Biochemist: The target is the bacterial plasmid stabilization protein ParE: MTAYGLSLAAEDDLRGIWRYTYDTWGAEQADKYFDQIEACCDAVGAGRARYKSFSALPDGVQIHRCERHYIVWLVGERPIIIAILHERMDFVQRLKDRF

The starting nanobody, numbered sequentially along its chain, is: QVQLQESGGGLVQSGGSLRLSCAASRNIFFFYDIGWYRQAPGNQRELVASINFFRDTNYVDSVKGRFTISRDIAENTVYLQMNSLNPEDTAVYYCKGTRYSGGKYVEYWGKGTQVTVSS

The predicted pose of the binder on its target:
């Protein structure tokens, strides 16, 4: 049992990030970036990620900046990551369909 | 450090079923692929079934329709459901996972679990 869960939408976000990074900078950069994202996810699951809450987001949703992306999760004993969004995205708009 | 631990092997009658499990020490989502190989005495290891990062599955022809690979991200476990077993399925079954690291694919293997199918 891992310290955090991934929603299906978050899994798809990760696949998209890998493909984009691979197409833009190649396999080595894609794998390096994925190792960085995994470390951030581990920190979320361990309760060690610095986080914010926004009034525009529902109660129980927290975010953490990981490199060029934000990791978004549902608070709980075992956090569920529901999105991994590029830093330039409109979080409120992108999250409307994930609750 | 990546570790893979198989379980669920044993002795079963021909026509029976077993379910193998592979528990991983790292989130299985981040593996490029993960799956099952088997080795009977005197033979090379052969692919049985695998599932990749994009959910594509691959099976060796001799097990199609009888074996099903699946994964459970929440439990961080990969399963091999083996139905309609026959003595030719007797082998040590290994969990194998692949990660891309340092510019190359790195393979990780479990220690194996024995499956023995009696007539």
């Amino acid at each position: 049992m891992t310290a955090y869960g991934l929603s299906l939408a978050a899994e798809d976000d990760l696949r998209g990030i890998w493909r984009y990074t691979y197409d833009t900078w190649g396999a080595e950069q894609a794998d390096k970036y994925f190792d960085q994202i995994e470390a951030c996810c581990d920190a979320v699951g361990a309760g060690r990620a610095r986080y914010k809450s926004f009034s525009a987001l529902p109660d129980g949703v927290q975010i953490h900046r990981c490199e060029r992306h934000y990791i978004v999760w549902l608070v709980g004993e075992r956090p569920i990551i529901i999105a991994i969004l590029h830093e330039r995205m409109d979080f409120v708009q992108r999250l409307k369909d994930r609750f | 450090q990546v570790q893979l631990q198989e379980s669920g092997g044993g002795l079963v009658q021909s026509g029976g079923s077993l379910r193998l499990s592979c528990a991983a020490s790292r989130n299985i989502f981040f593996f490029y692929d993960i799956g099952w190989y088997r080795q009977a005495p005197g033979n090379q290891r052969e692919l049985v079934a695998s599932i990749n990062f994009f959910r594509d599955t691959n099976y060796v022809d001799s097990v199609k329709g009888r074996f099903t690979i699946s994964r459970d991200i929440a439990e961080n476990t990969v399963y091999l459901q083996m139905n309609s077993l026959n003595p030719e399925d007797t082998a040590v079954y290994y969990c194998k996972g692949t990660r891309y690291s340092g510019g190359k694919y790195v393979e990780y293997w479990g220690k194996g679990t024995q499956v023995t199918v009696s007539s």

All structures and binding outcomes here come from computation rather than measurement.

The first mutant is R99V. What does it do?

Structural biologist: The binder's Arg99, in CDR3, forms salt bridges with the target's Asp35 and Glu38. The swap is predicted to impair binding relative to the template, meaning the best design so far, here the starting one. Valine makes no lasting contact, probably lacking the charge and reach for those acids.

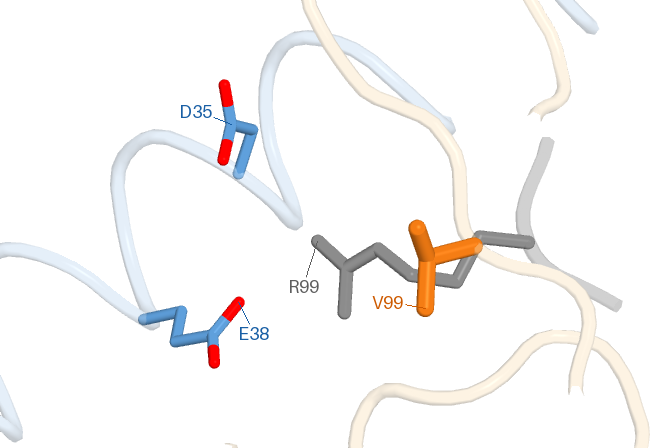
R99V beside target Asp35 and Glu38, with the old side chain gray, the new one orange and target residues blue. Only one of the repeated predictions is pictured each time, with dashes for its possible hydrogen bonds; the text follows the consensus of the predictions, so the two can differ.

Biochemist: What about F54V, in CDR2?

Structural biologist: Phe54 rests against the target's Arg15 and Arg19. The mutant scores far below the template, and no reliable binding pose emerges. Valine may be too short to lie along those arginines.

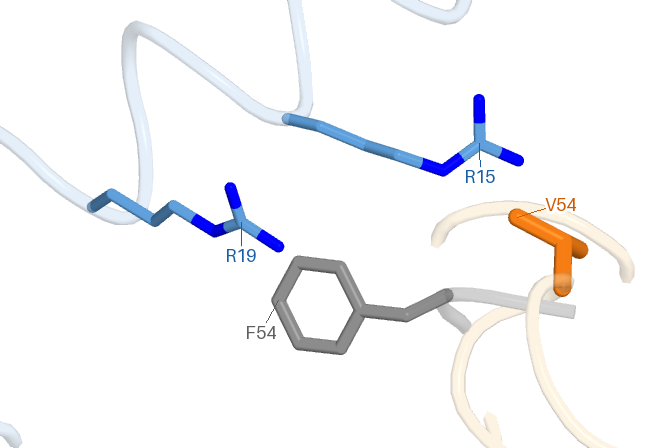
F54V laid onto the earlier design's pose, with target Arg15 and Arg19.

Biochemist: And R26K, in CDR1?

Structural biologist: Arg26 pairs with the target's Glu38. The swap is predicted to be neutral, so arginine stays. Lysine pairs with target Asp42 instead, suggesting that either positive side chain can find a partner on this acidic patch.

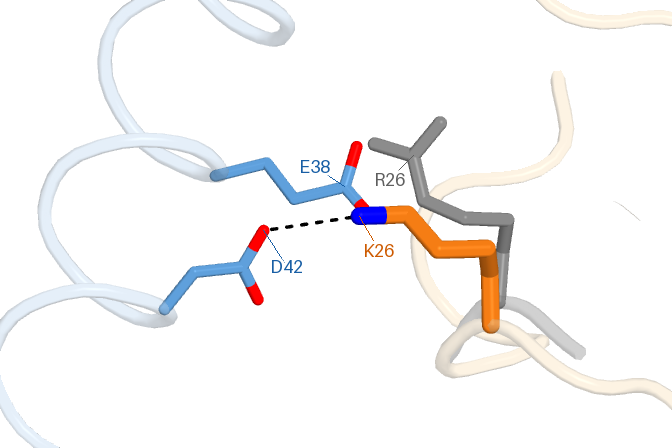
R26K with target Glu38 and Asp42.

Biochemist: What happens with F53A?

Structural biologist: Phe53, in CDR2, has a backbone hydrogen bond to the target's Arg15 and packs against Arg15, Trp18 and Phe34. Alanine is predicted to be highly deleterious. The complex cannot be modelled with confidence, likely because a methyl group cannot replace a ring against that aromatic surface.

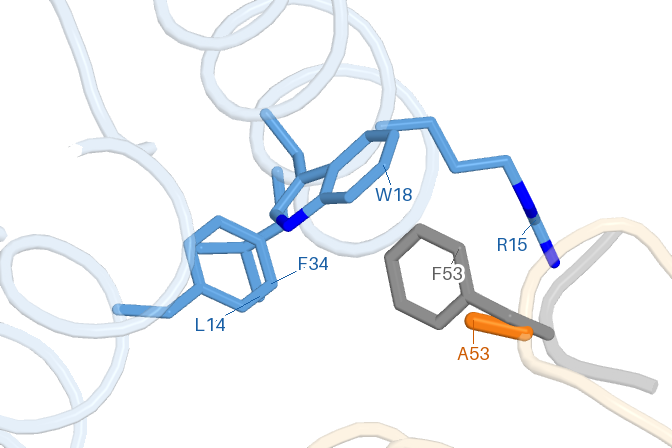
F53A with target Leu14, Arg15, Trp18 and Phe34.

Biochemist: How does R99Y fare?

Structural biologist: It replaces the arginine that bridges to target Asp35 and Glu38, and comes out far behind in the prediction. The pose becomes uncertain. Tyrosine is large but uncharged, so bulk seems no substitute for charge here.

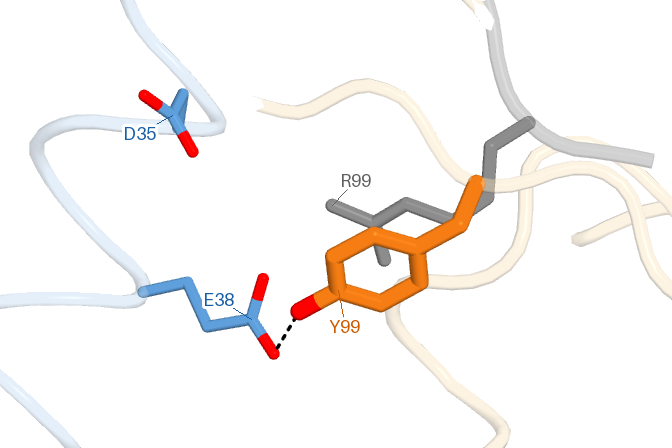
R99Y with target Asp35 and Glu38.

Biochemist: What does Y32K do, in CDR1?

Structural biologist: The binder's Tyr32 has no consistent contact with the target. The swap is predicted to improve binding greatly, and this mutant becomes the template. Lysine forms a salt bridge with target Asp31, while the binder's Tyr100 gains packing against target Glu28. The gain plausibly comes from placing a positive charge within reach of an acid.

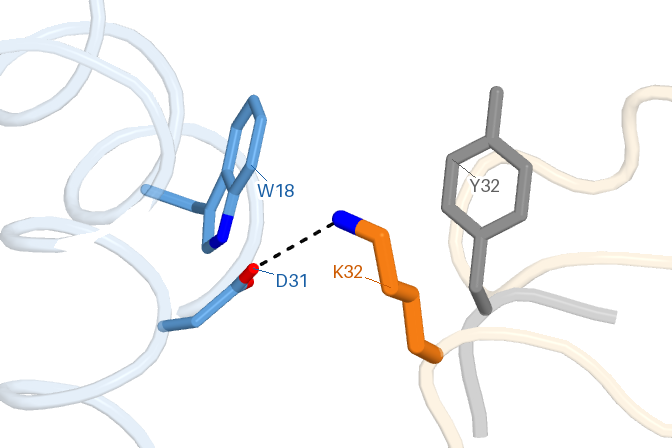
Y32K with target Trp18 and Asp31.

Biochemist: And N27D, in the same loop?

Structural biologist: Asn27 lies against the target's Thr2 and Tyr4. The mutant scores below the template. Aspartate keeps the Tyr4 contact but loses Thr2, and a negative charge may be unwelcome on so acidic a target face.

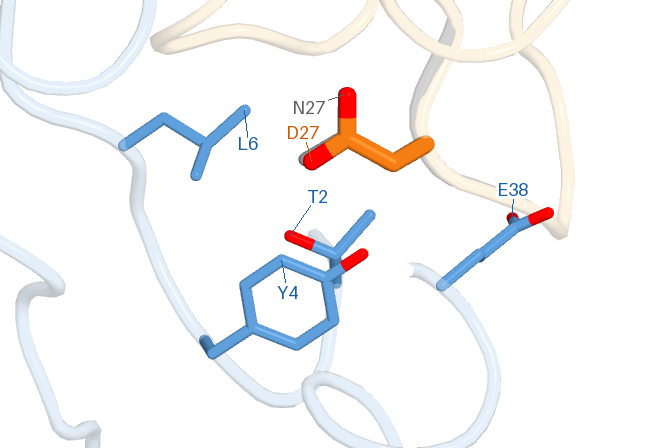
N27D with target Thr2, Tyr4, Leu6 and Glu38.

Biochemist: What about K32R+V106L?

Structural biologist: The binder's Lys32 pairs with target Asp31, while Val106, in CDR3, has no regular contact. Together the swaps are predicted to be very harmful. Neither new residue engages the target steadily, though the binder's Phe53 picks up packing on target Arg15. The lost salt bridge is the likely cost, but the leucine could share the blame.

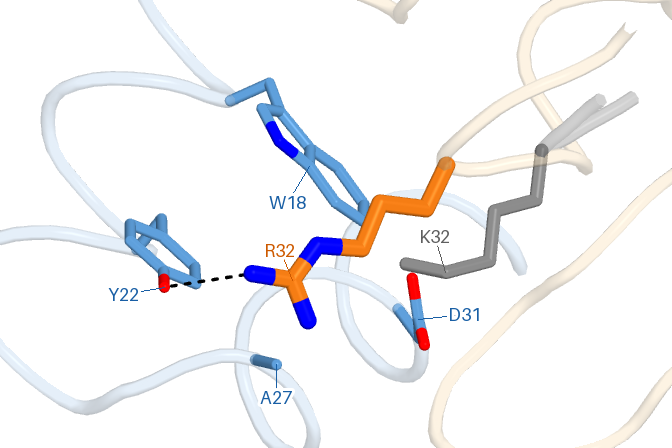
K32R with target Trp18, Tyr22, Ala27 and Asp31.

Biochemist: What comes of G102N, in CDR3?

Structural biologist: Gly102 only grazes the target's Asp35. The mutant scores level with the template and is not kept. Asparagine is just as peripheral, so it seems to add nothing useful.

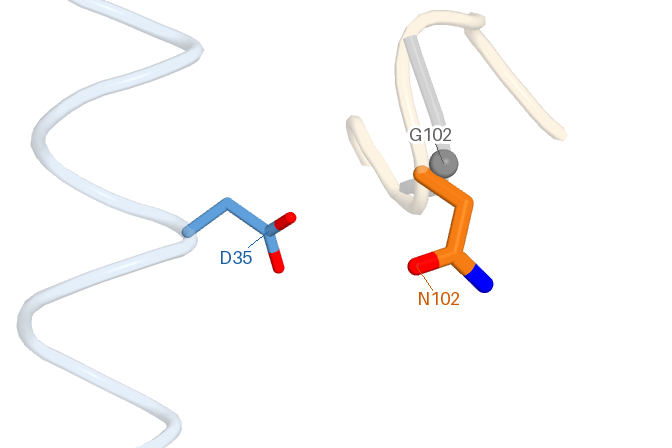
G102N with target Asp35.

Biochemist: And F29Y, which adds a hydroxyl in CDR1?

Structural biologist: Phe29 nestles among the target's Leu6, Glu11, Leu14, Arg15 and Phe34. The swap is predicted to impair binding severely. Tyrosine gains a hydrogen bond to the Glu11 backbone but loses Arg15 and Phe34, and the binder's Phe53 loses its backbone hydrogen bond to Arg15. Accommodating the hydroxyl probably shifts the ring and disturbs the surrounding fit.

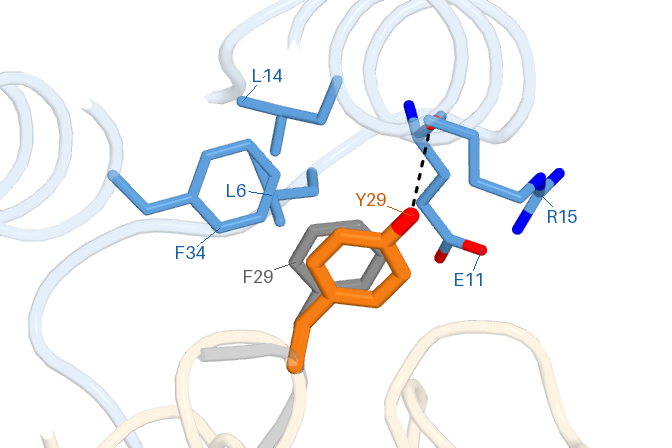
F29Y with target Leu6, Glu11, Leu14, Arg15 and Phe34.

Biochemist: What about its neighbor, with F30N?

Structural biologist: Phe30 packs against the target's Leu14, Phe34, Ile37 and Glu38. This mutant comes out well behind in the prediction, by a large margin, and has no dependable pose. A small polar amide presumably suits this mostly hydrophobic patch poorly.

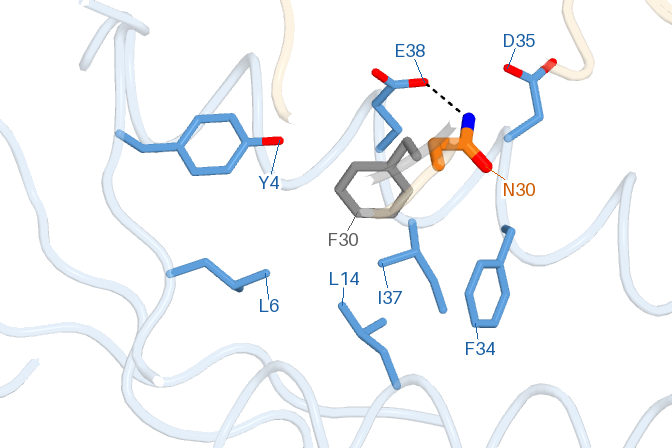
F30N with target Tyr4, Leu6, Leu14, Phe34, Asp35, Ile37 and Glu38.

Biochemist: How does R99S+G103A do?

Structural biologist: In the current template, Arg99 pairs with target Glu38, and Gly103, also in CDR3, just brushes target Glu28. The combination is predicted to be strongly deleterious, leaving the binder's placement unresolved. Losing the charge fits the earlier swaps at 99, although alanine might also constrain the loop.

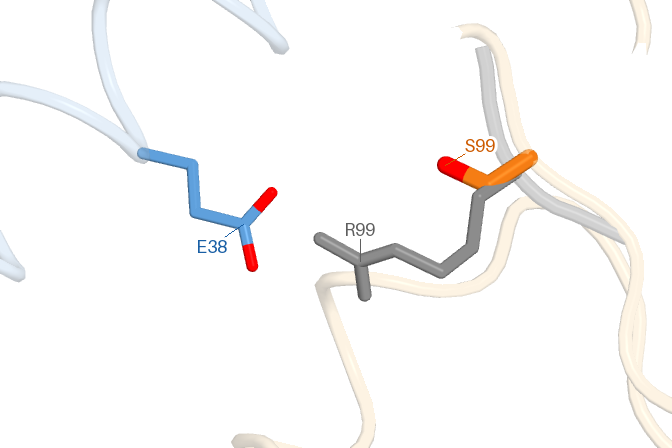
R99S laid onto the earlier design's pose, with target Glu38.

Biochemist: What does F54M do?

Structural biologist: Phe54 now leans on the target's Arg15 and Trp18. Methionine is predicted to be beneficial, and the mutant becomes the template. Met54 packs against Arg15, while the binder's Lys32 and Arg55 gain packing on target Asp31 and Arg15, respectively. Methionine offers length that valine lacks, and its flexibility may let neighbors settle better than a ring does.

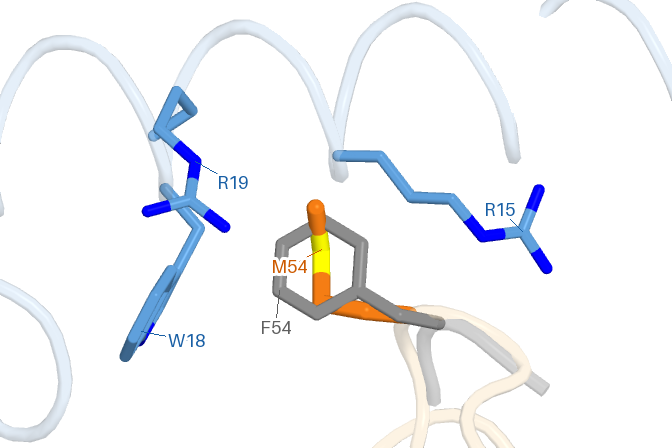
F54M with target Arg15, Trp18 and Arg19.

Biochemist: And F30S?

Structural biologist: This removes the ring sitting against target Leu14, Phe34, Ile37 and Glu38. The mutant scores far below the template, with no trustworthy pose. Like asparagine, serine is probably too small and polar to cover that patch.

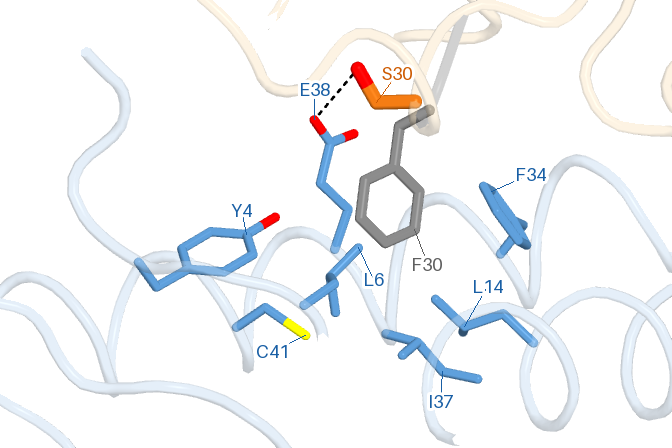
F30S with target Tyr4, Leu6, Leu14, Phe34, Ile37, Glu38 and Cys41.

Biochemist: What about F30L+F53V, where both positions stay hydrophobic?

Structural biologist: Phe30 covers that same patch, while Phe53 packs against target Trp18 and Phe34 and hydrogen-bonds through its backbone to Arg15. The pair is predicted to impair binding heavily. No convincing complex forms, which hints that ring size and shape matter beyond hydrophobicity, though the effects of the swaps cannot be separated.

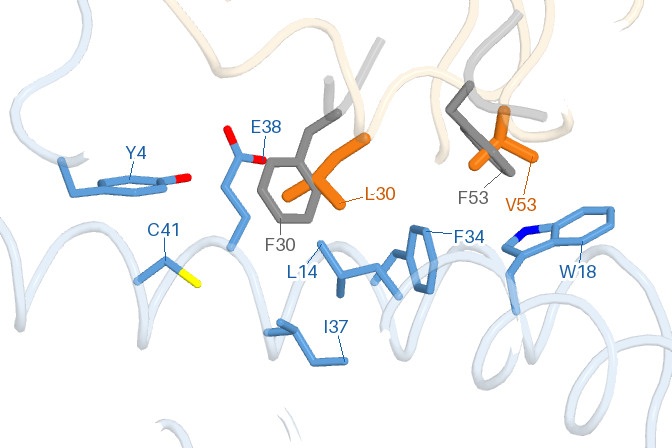
F30L+F53V with target Tyr4, Leu14, Trp18, Phe34, Ile37, Glu38 and Cys41.

Biochemist: What happens with Y105P, in CDR3?

Structural biologist: Tyr105 packs against target Asp31 and hydrogen-bonds to it. Proline is predicted to be harmful. It does not hold on to the target, the binder's Lys32 stops packing on Asp31, and its Tyr100 loses hydrogen bonding and packing with target Glu28. Proline may reshape the loop as well as removing the tyrosine's own contacts.

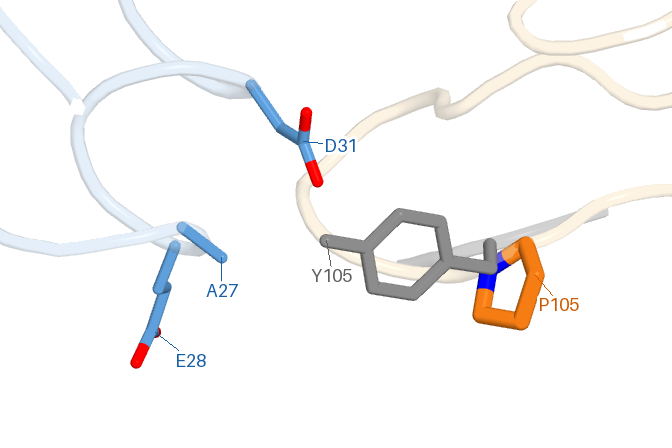
Y105P with target Ala27, Glu28 and Asp31.

Biochemist: And S101T, in that loop too?

Structural biologist: Ser101 makes only glancing contact with target Asp35. The swap is predicted to be harmless but no help, so serine stays. Threonine also just skims Asp35, its extra methyl apparently finding little to do.

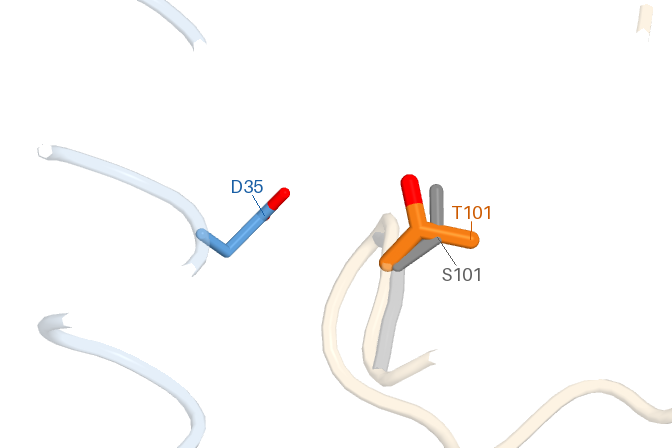
S101T with target Asp35.

Biochemist: How does F53Y+R99K fare?

Structural biologist: Phe53 has its packing on target Trp18 and Phe34 and its backbone bond to Arg15, while Arg99 pairs with Glu38. The mutant comes out ahead in the prediction and becomes the template. Tyr53 keeps those contacts and adds a hydrogen bond to target Asp31, Lys99 preserves the salt bridge, and the binder's Met54 gains packing on target Arg19. The new hydrogen bond is a plausible contributor, but neither swap can be credited alone.

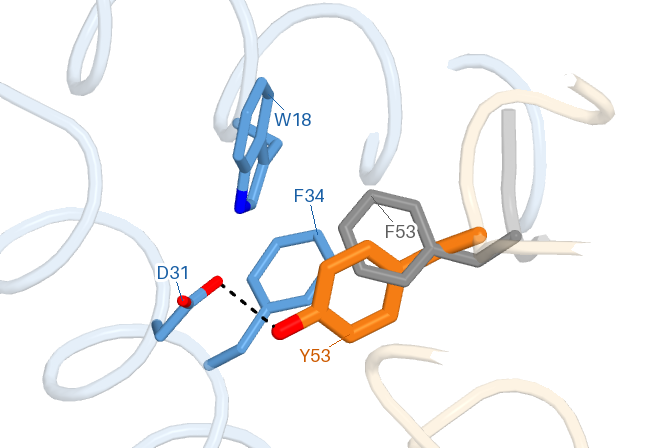
F53Y with target Trp18, Asp31 and Phe34.

Biochemist: What about R55K, in CDR2?

Structural biologist: Arg55, which starts out paired with target Glu11 and Asp12, now lies against target Arg15, close to a like charge. The swap is predicted to be neutral and is not carried forward. Lysine sits the same way, so any repulsion presumably remains, although the binder's Tyr53 gains a hydrogen bond to target Trp18.

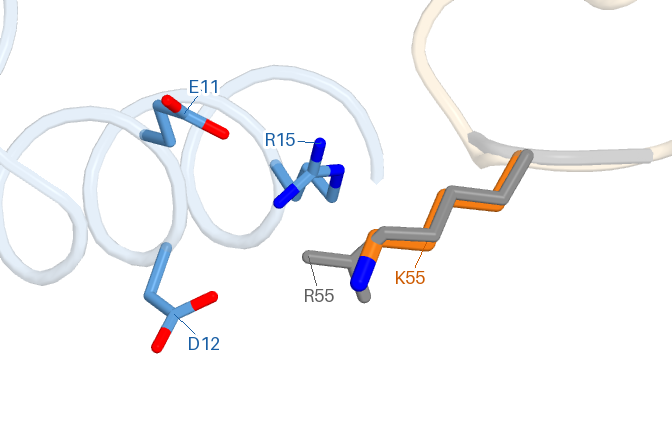
R55K with target Glu11, Asp12 and Arg15.

Biochemist: Which design is best overall?

Structural biologist: The one carrying Y32K+F53Y+F54M+R99K. It scores far above the starting nanobody, and its interface is modelled with confidence.

Its sequence is: QVQLQESGGGLVQSGGSLRLSCAASRNIFFFKDIGWYRQAPGNQRELVASINYMRDTNYVDSVKGRFTISRDIAENTVYLQMNSLNPEDTAVYYCKGTKYSGGKYVEYWGKGTQVTVSS

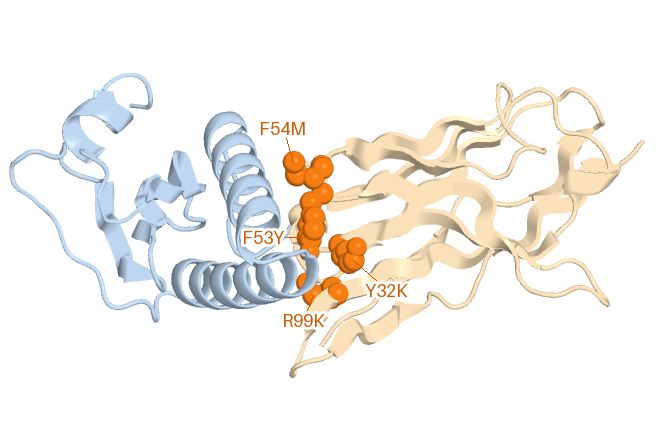
The whole final complex, with the target pale blue, the binder pale orange and side chains that differ from the start as orange spheres.

Biochemist: So what does this target want from a binder?

Structural biologist: The predictions favor aromatic rings over its hydrophobic helical surface. That means phenylalanine at binder positions 29 and 30, around target Leu14 and Phe34, and a ring at 53 against Trp18 and Phe34, where tyrosine can also reach Asp31. At 54 they favor methionine, long and flexible, along target Arg15, Trp18 and Arg19.

On the target's acids, they favor positive side chains: lysine at binder position 32 by Asp31, and lysine or arginine at 99 by Glu38 and at 26 by Glu38 or Asp42. The binder's Tyr100 and Tyr105 add hydrogen bonds to target Glu28 and Asp31. Binder positions 55, 101 and 102 tolerate the modest swaps tried, without benefit.

The predictions argue against shrinking the side chains at binder positions 30, 53 and 54, removing the charge at 99, or placing aspartate at 27 or proline at 105. Even conservative swaps need care: arginine at 32, tried only alongside V106L, loses the modelled salt bridge, and the hydroxyl that fits at 53 is predicted to be very costly at 29.